An arginine on a helix of the target stood out in this site, with aromatic and acidic side chains of a nanobody gathered around it. The target was coenzyme PQQ synthesis protein D (PqqD) from Magnetospirillum gryphiswaldense. All structures and binding outcomes here were computational estimates, and none was measured.

Target sequence: MPTVTPHSIVDQATGPLAVEVSGEVVLMSLERGHYYGLDDIGSHIWSQVAQPVRVADLVARLAADYDGDPAVIESDVLDLLNRLLDHGLLELRTPPPAG

Starting nanobody: DVQLVESGGGLVQAGGSLRVSCAASGRTSSIYAIGWFRQAPGKEREFVAAIRLRGGRTYYADSVKGRFTISRDSAKNTVYLQMNSLKPEDTAVYYCAALRLYLGFFSQEPSDYDYWGQGTQVTVSS

Modelled complex:
Amino acid sequence: MPTVTPHSIVDQATGPLAVEVSGEVVLMSLERGHYYGLDDIGSHIWSQVAQPVRVADLVARLAADYDGDPAVIESDVLDLLNRLLDHGLLELRTPPPAG
Amino acid sequence: DVQLVESGGGLVQAGGSLRVSCAASGRTSSIYAIGWFRQAPGKEREFVAAIRLRGGRTYYADSVKGRFTISRDSAKNTVYLQMNSLKPEDTAVYYCAALRLYLGFFSQEPSDYDYWGQGTQVTVSS
């Protein structure tokens, strides 16, 4: 039962199609043929996971860039990332092995 | 903590029009979008239309574009679906559903919607 946590490393899944329309990202899952949308903040987060990133580091960057309670920002980011994972739009990466 | 109540369903002849309503009450500040899904007998629940509560952007399934219009009366926390040029294929139970705010994530998937109404029957006779 995979779940995104602050210790997770995540990036965009390679299967879904993504296009930017009027400053928002539109995603399409090839599996279901359904569309998903991200508004300006969600689209920014999406851009930040184009390459693998540790969630805690992502949250820290967002907290520096946006006014708000860091705990609320973390909760909201985790909720979004878990939804993206549930729909196959995001991947969890195994941390590199030590050694 | 959010309740959705549909109304306005009924029987209508093909080519006719009908408007269904969804009244939202409770803790509606956490809601990003309100939408309509429909389910015909023996079929899966399918997306029809949705409207974002901030900014009013609308979304439509391809099968209803140009015929259905979703709108909102923010003063009454009510969302309307105006259905024109109705076809027998539009016959279904229409469900109102609410999508919680997750950093502006919109979805057409029923599983992403957290609150559901009881449904209202729309029947289009040939």

Residues were numbered sequentially along each chain, without an antibody scheme. The arginine, Arg83, lay on the helical side of the site with Leu80, Leu84 and His87. Beside it ran a target strand from His34 to Leu38, flanked by the loop residues Arg32 and Asp39. The binder's CDR3 loop spanned both helix and strand, while its CDR2 residues Arg52 and Arg57 formed salt bridges with target Glu24. Each candidate added one mutation to the running best and was compared with it.

## Candidate 1: Leu103Gly

Leu103Gly in CDR3 scored below the starting design, which remained the running best. The leucine had rested against target Asp76, Val77 and Leu80, and the glycine variant could not be placed with confidence. Losing a hydrophobic side chain while making the backbone more flexible may have unsettled this version of the loop.

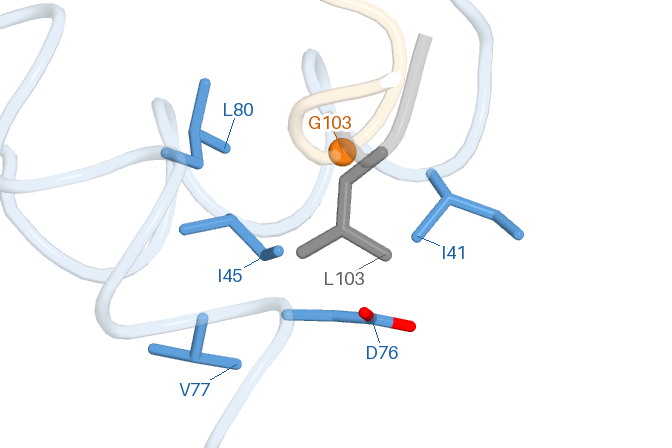
Leu103Gly is shown with the old side chain in gray, the new residue in orange, and target Ile41, Ile45, Asp76, Val77 and Leu80 in blue. Throughout, dashed lines are the polar contacts of just the one model drawn; a bond that most other predictions lack is treated as absent in the text.

## Candidate 2: Glu109Phe

Predicted binding was weaker with Glu109Phe in CDR3, and the mutation was dropped. The glutamate had formed a salt bridge with target Arg32 and a hydrogen bond with Tyr36, while lying against His34, Tyr36 and His87. No reliable pose emerged for phenylalanine, probably because a nonpolar ring could replace neither polar interaction.

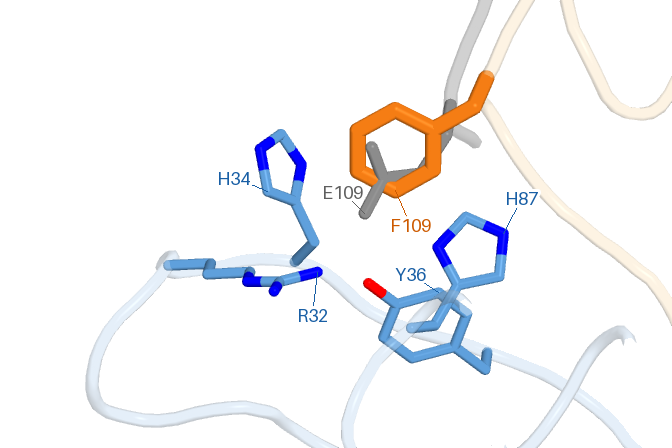
Glu109Phe is shown among target Arg32, His34, Tyr36 and His87.

## Candidate 3: Gln108Thr

With Gln108Thr in CDR3, predicted affinity rose, and this candidate became the running best. Glutamine had simply leaned on target Tyr35. Threonine kept that packing and added hydrogen bonds to target His34 and to the backbone of Tyr35, using both its side chain and its main chain. Its branched shape favors an extended backbone, and its hydroxyl sits close to the main chain, which plausibly suited pairing with a strand.

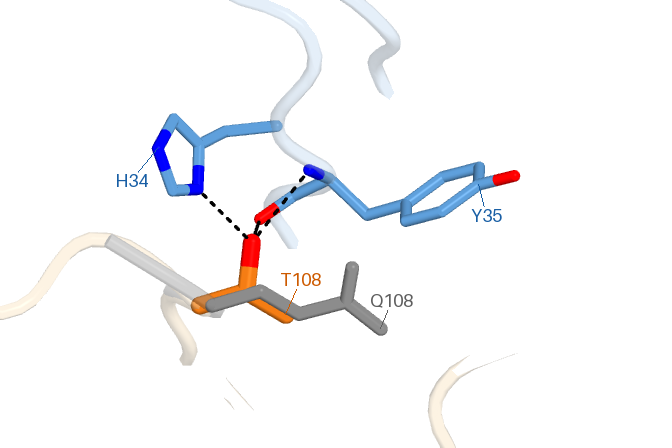
Gln108Thr is shown beside target His34 and Tyr35.

## Candidate 4: Leu53Arg

The CDR2 mutation Leu53Arg was predicted to be neutral and was not kept. Neither leucine nor arginine made a lasting contact with the target, which probably explained why so different a side chain mattered so little.

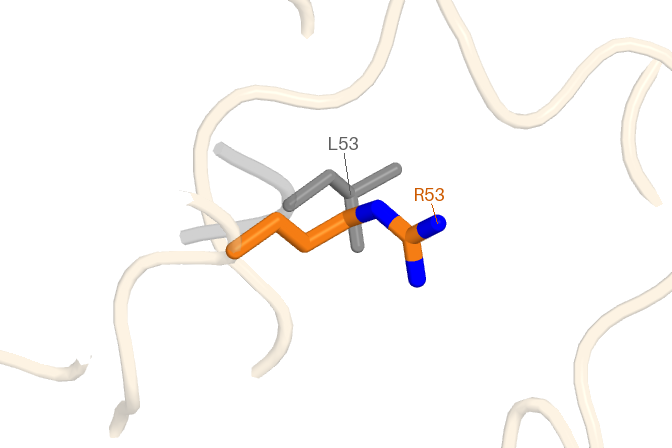
Leu53Arg is shown with no target residue near enough to be drawn.

## Candidate 5: Gly104Glu

Gly104Glu in CDR3 was inferior to the running best by the score and was set aside. Glycine had made a main-chain hydrogen bond with the backbone of target Asp39. Glutamate lost it and pressed its negative charge close to target Asp39 and Asp40, where repulsion was likely. Elsewhere, binder Leu103 lost its backbone bond with target Gly42 and its contact with Val77, and binder Asp112 lost its backbone bond to target Arg83.

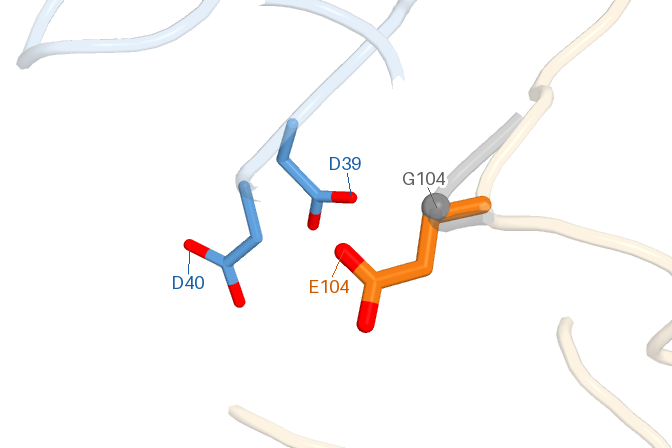
Gly104Glu is shown next to target Asp39 and Asp40.

## Candidate 6: Asp112Thr

Predicted affinity fell sharply with Asp112Thr in CDR3, so aspartate stayed. It had held target Arg83 through a salt bridge and a backbone hydrogen bond, and had both touched and hydrogen-bonded to His87. The threonine variant gave no dependable complex, suggesting that a neutral hydroxyl was a poor substitute for a carboxylate against this helix.

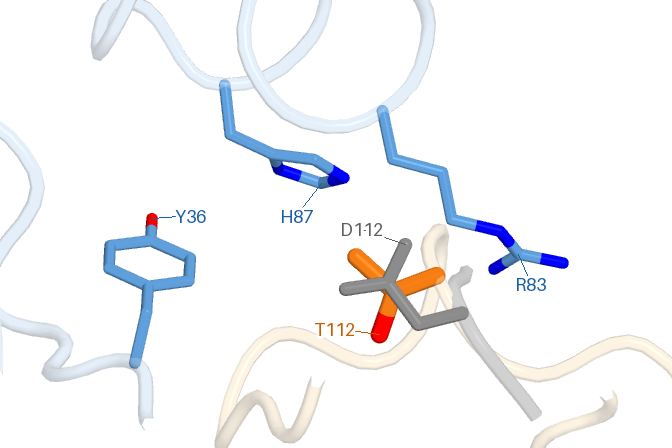
Asp112Thr is shown with target Tyr36, Arg83 and His87.

## Candidate 7: Gly104Arg

Gly104Arg was predicted to be deleterious and was discarded. Arginine formed a salt bridge with target Asp39 but gave up glycine's backbone bond to it, and binder Tyr32 and Arg52 also lost their links to that aspartate. On the target helix, binder Leu103 and Phe105 gained packing while binder Tyr102 lost it. Since both charges had now fared worse than glycine, the likelier problem was fitting a side chain here without disturbing the backbone.

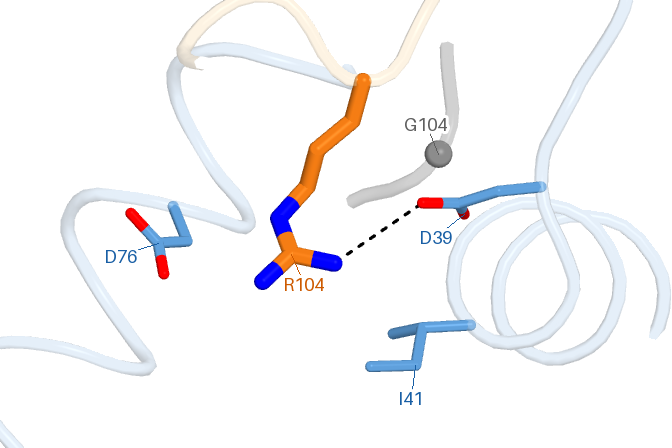
Gly104Arg is shown near target Asp39, Ile41 and Asp76.

## Candidate 8: Phe105Val

Phe105Val in CDR3 scored far below the running best and went no further. The phenyl ring had sat between strand and helix, against target Tyr36, Leu38, Leu80 and Arg83. With valine, the binder's position became uncertain. Although hydrophobic, valine was probably too short to span that pocket.

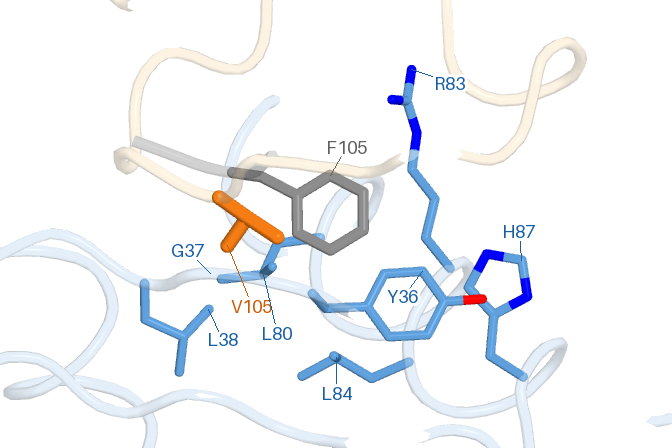
Phe105Val is shown amid target residues including Tyr36, Leu38, Leu80 and Arg83.

## Candidate 9: Asp112Asn

Predicted binding was much weaker with Asp112Asn, and the running best stood. Aspartate had engaged target Arg83 and His87, whereas the asparagine variant had no trustworthy pose. Asparagine has nearly the same shape and can still form hydrogen bonds, but it is uncharged. Together with the threonine result, this pointed to the negative charge as the important feature.

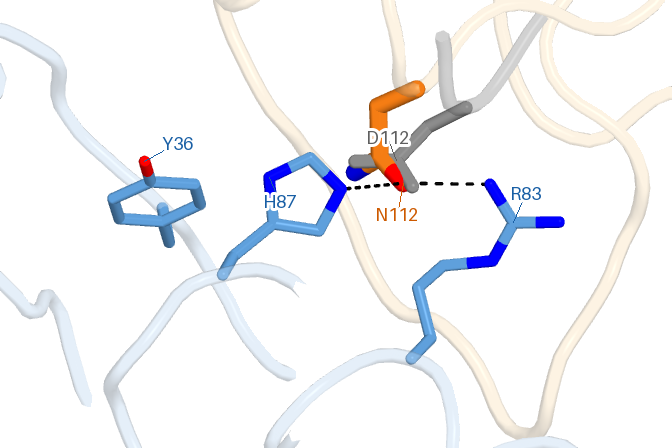
Asp112Asn is shown alongside target Tyr36, Arg83 and His87.

## Candidate 10: Phe106Trp

Phe106Trp in CDR3 left predicted affinity about the same, and phenylalanine was retained. Both residues lay against target Gly37 and paired with its backbone. Tryptophan also reached target Tyr35 and Tyr36, while binder Arg54 gained salt bridges with target Asp39 and Asp40, and binder Arg57 bonded to the backbone of target Val21. The contacts did not explain why these additions brought no benefit.

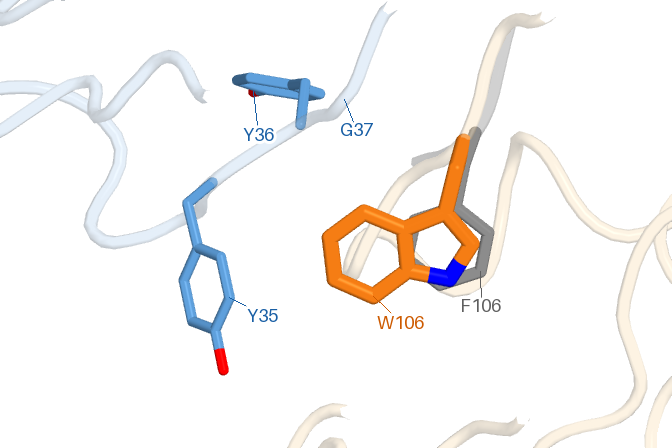
Phe106Trp is shown against target Tyr35, Tyr36 and Gly37.

## Candidate 11: Glu109Tyr

Glu109Tyr was predicted to be strongly deleterious and was rejected. Tyrosine still touched target His34, Tyr36 and His87, but lacked glutamate's salt bridge with Arg32 and hydrogen bond to Tyr36. Nearby, binder Phe106 gained contact with target Tyr35, and binder Asp112 gained a bond to target Tyr36 while losing its packing against His87. As with phenylalanine, an aromatic ring apparently could not make up for the carboxylate.

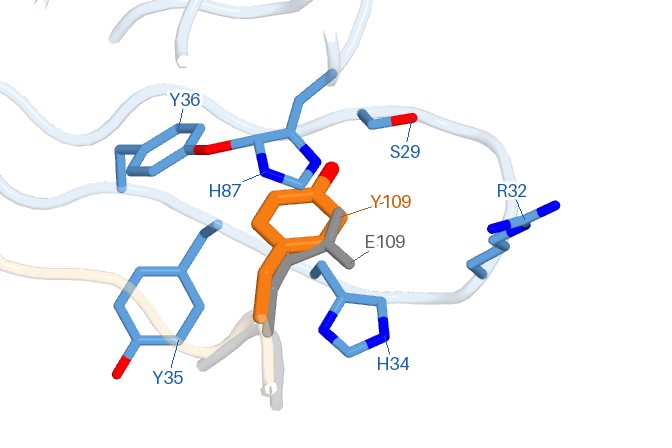
Glu109Tyr is shown with target residues including Arg32, His34, Tyr36 and His87.

## Candidate 12: Leu103Gly

Leu103Gly, now made in the design carrying Thr108, scored above the running best and replaced it. Leucine had contacted target Ile41, Asp76, Val77 and Leu80 and bonded to the backbone of Gly42, whereas glycine only grazed Asp39 and Leu80. Binder Phe105 gained packing against target Leu84 and His87, and the backbone of framework residue Tyr60 bonded to target Tyr35. In exchange, binder Tyr32 and Arg52 let go of target Asp39, and binder Glu109 lost contact with target His87.

The same mutation had been unfavorable in the starting design, and Gln108Thr was the only difference between the two backgrounds. Firmer strand pairing may have allowed a more flexible loop to resettle without losing its place.

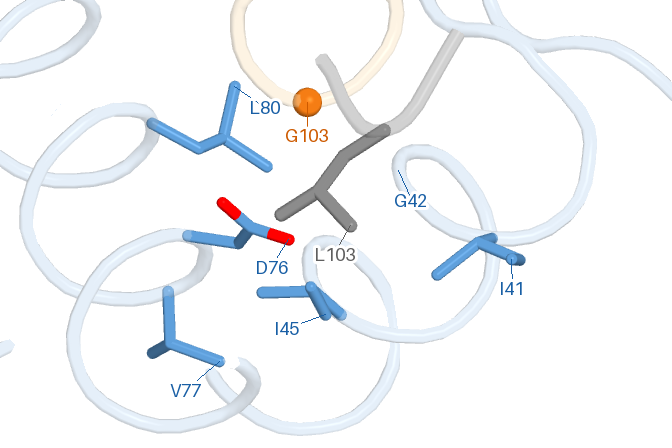
Leu103Gly is shown near target residues including Ile41, Gly42, Asp76, Val77 and Leu80.

## Candidate 13: Arg52Lys

Predicted affinity fell with Arg52Lys in CDR2, so arginine was kept. Both residues formed a salt bridge with target Glu24, and the contacts therefore did not account for the difference. Arginine's broad guanidinium group may have met the carboxylate with better geometry than lysine's amine.

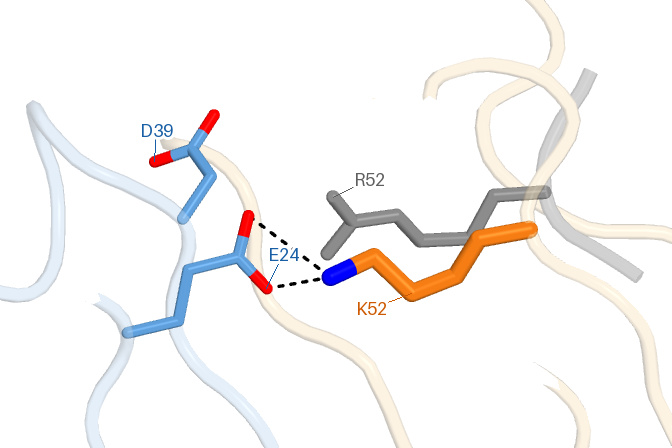
Arg52Lys is shown with target Glu24 and Asp39.

## Candidate 14: Tyr59Arg

By the score, Tyr59Arg in CDR2 was far inferior to the running best, and it was dropped. Tyrosine had only brushed target Tyr35, yet the arginine variant could not be positioned reliably. So light a contact did not explain so large an effect, although the ring may have supported the binder's own loop structure.

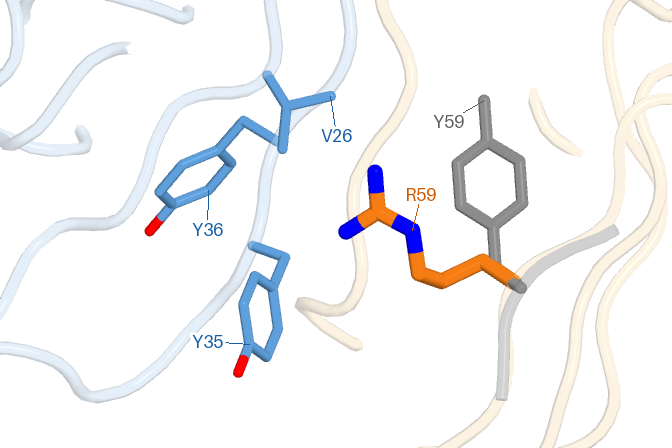
Tyr59Arg is shown near target Val26, Tyr35 and Tyr36.

## Candidate 15: Thr108Val

Thr108Val made predicted binding much weaker, and threonine stayed. Threonine had hydrogen-bonded to target His34 and Tyr35, while valine yielded no convincing arrangement of the complex. Valine has almost the same branched shape, with a methyl in place of the hydroxyl. Read alongside glutamine, this suggested that the position needed a hydrogen-bonding group on a short side chain, and that branching alone was not enough.

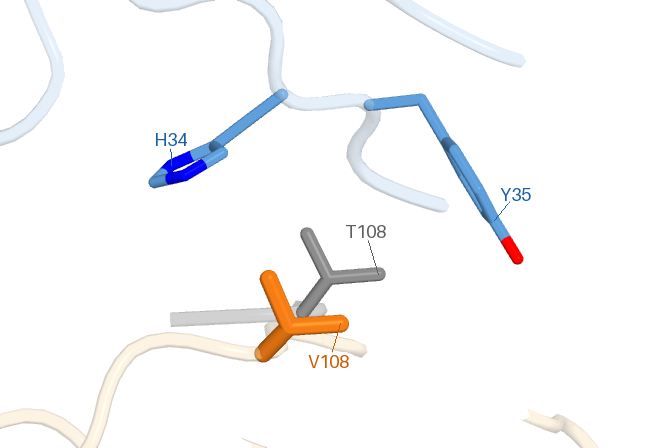
Thr108Val is shown next to target His34 and Tyr35.

## Candidate 16: Phe105Met

Phe105Met scored below the running best and was not carried forward. Phenylalanine by now contacted target Tyr36, Leu38, Leu80, Arg83, Leu84, His87 and Leu89, and methionine kept all of these except Leu89. Longer than valine but slimmer and more flexible than a ring, it seemed to reach into the pocket without filling it as well.

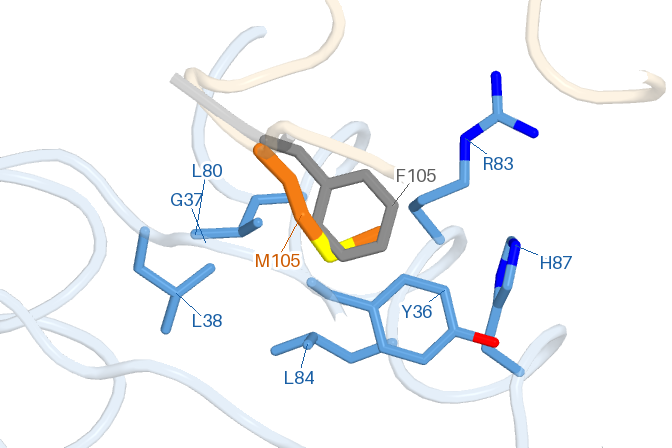
Phe105Met is shown among target residues including Tyr36, Leu38, Leu80, Arg83, Leu84 and His87.

## Candidate 17: Gly104Pro

With Gly104Pro, predicted affinity fell steeply, and the running best was unchanged. Glycine had paired with the backbone of target Asp39, but no credible pose was found for proline. Proline lacks an amide hydrogen and restricts backbone angles, either of which could have prevented that pairing. Like glutamate and arginine, it pointed to a need for glycine's small size and freedom.

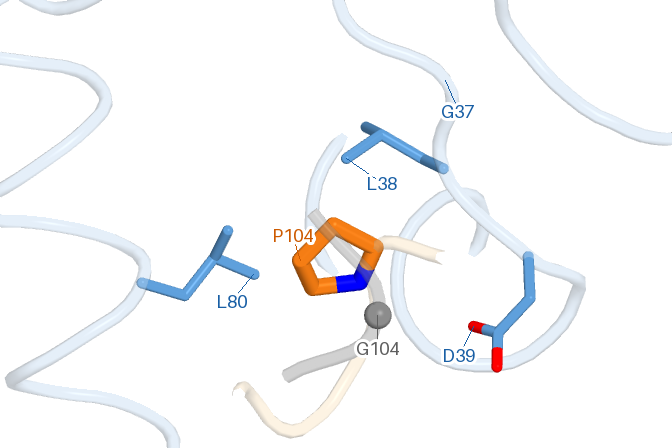
Gly104Pro is shown beside target Gly37, Leu38, Asp39 and Leu80.

## Candidate 18: Ser107Arg

Ser107Arg in CDR3 was predicted to be highly deleterious, so serine remained. The small serine had nestled against target Tyr36, and the arginine variant's binding mode was left unresolved. A long cationic side chain may have crowded this spot and been repelled by target Arg32 and Arg83.

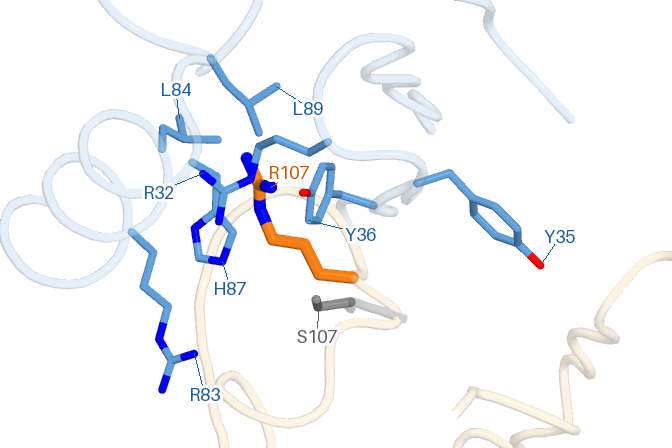
Ser107Arg is laid onto the earlier design's pose, with target residues including Arg32, Tyr36, Arg83 and His87.

## Candidate 19: Tyr102Thr

Predicted binding was stronger with Tyr102Thr in CDR3, and the mutation was kept. In the running best, tyrosine had only rested against target Arg83, whereas threonine formed a hydrogen bond with it. The shorter side chain probably placed its hydroxyl at a better distance from the arginine.

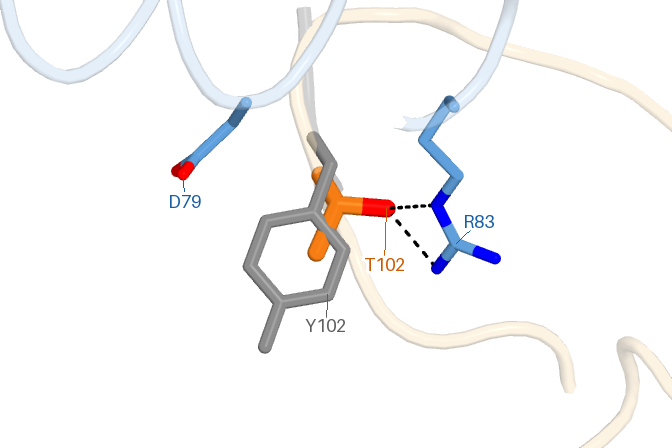
Tyr102Thr is shown with target Asp79 and Arg83.

## The overall best design

The best design combined Tyr102Thr, Leu103Gly and Gln108Thr, all in CDR3. It scored far above the starting nanobody, and its interface was predicted with confidence.

Final sequence: DVQLVESGGGLVQAGGSLRVSCAASGRTSSIYAIGWFRQAPGKEREFVAAIRLRGGRTYYADSVKGRFTISRDSAKNTVYLQMNSLKPEDTAVYYCAALRLTGGFFSTEPSDYDYWGQGTQVTVSS

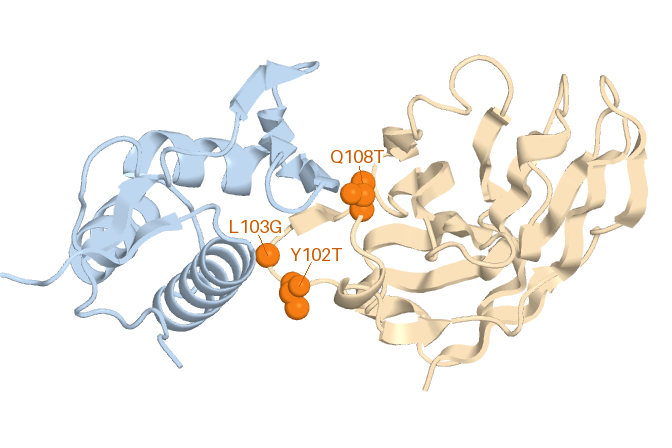
The whole final complex is shown with the target in pale blue, the binder in pale orange, and the side chains that differ from the start as orange spheres.

## What the predictions favored against PqqD

The predictions favored a CDR3 that followed the target strand backbone to backbone, with binder Gly104, Phe106 and Thr108 paired to target Asp39, Gly37 and Tyr35, respectively. Position 104 did best as glycine, and position 108 with threonine's short reach and hydroxyl, while position 106 accepted phenylalanine or tryptophan. Between strand and helix, the largely hydrophobic pocket preferred the full aromatic ring of binder Phe105.

Around this core, the favored binder matched the target's charges: its Glu109 faced target Arg32, its Asp112 faced target Arg83 and His87, and its Arg52 and Arg57 faced target Glu24. Threonine at binder position 102 gave target Arg83 a further polar partner. Glycine at binder position 103 was predicted to help only once Thr108 was present, so a rejected mutation could be worth revisiting after its loop had changed.

The changes to avoid in the binder, according to these predictions, were removing the carboxylate at 109 or 112, replacing the ring at 105 with an aliphatic chain, losing the hydroxyl at 108, and substituting Gly104, even to gain a salt bridge. Arginine in place of Ser107 or Tyr59 was strongly disfavored, and at position 52 lysine's matching charge was not enough to stand in for arginine.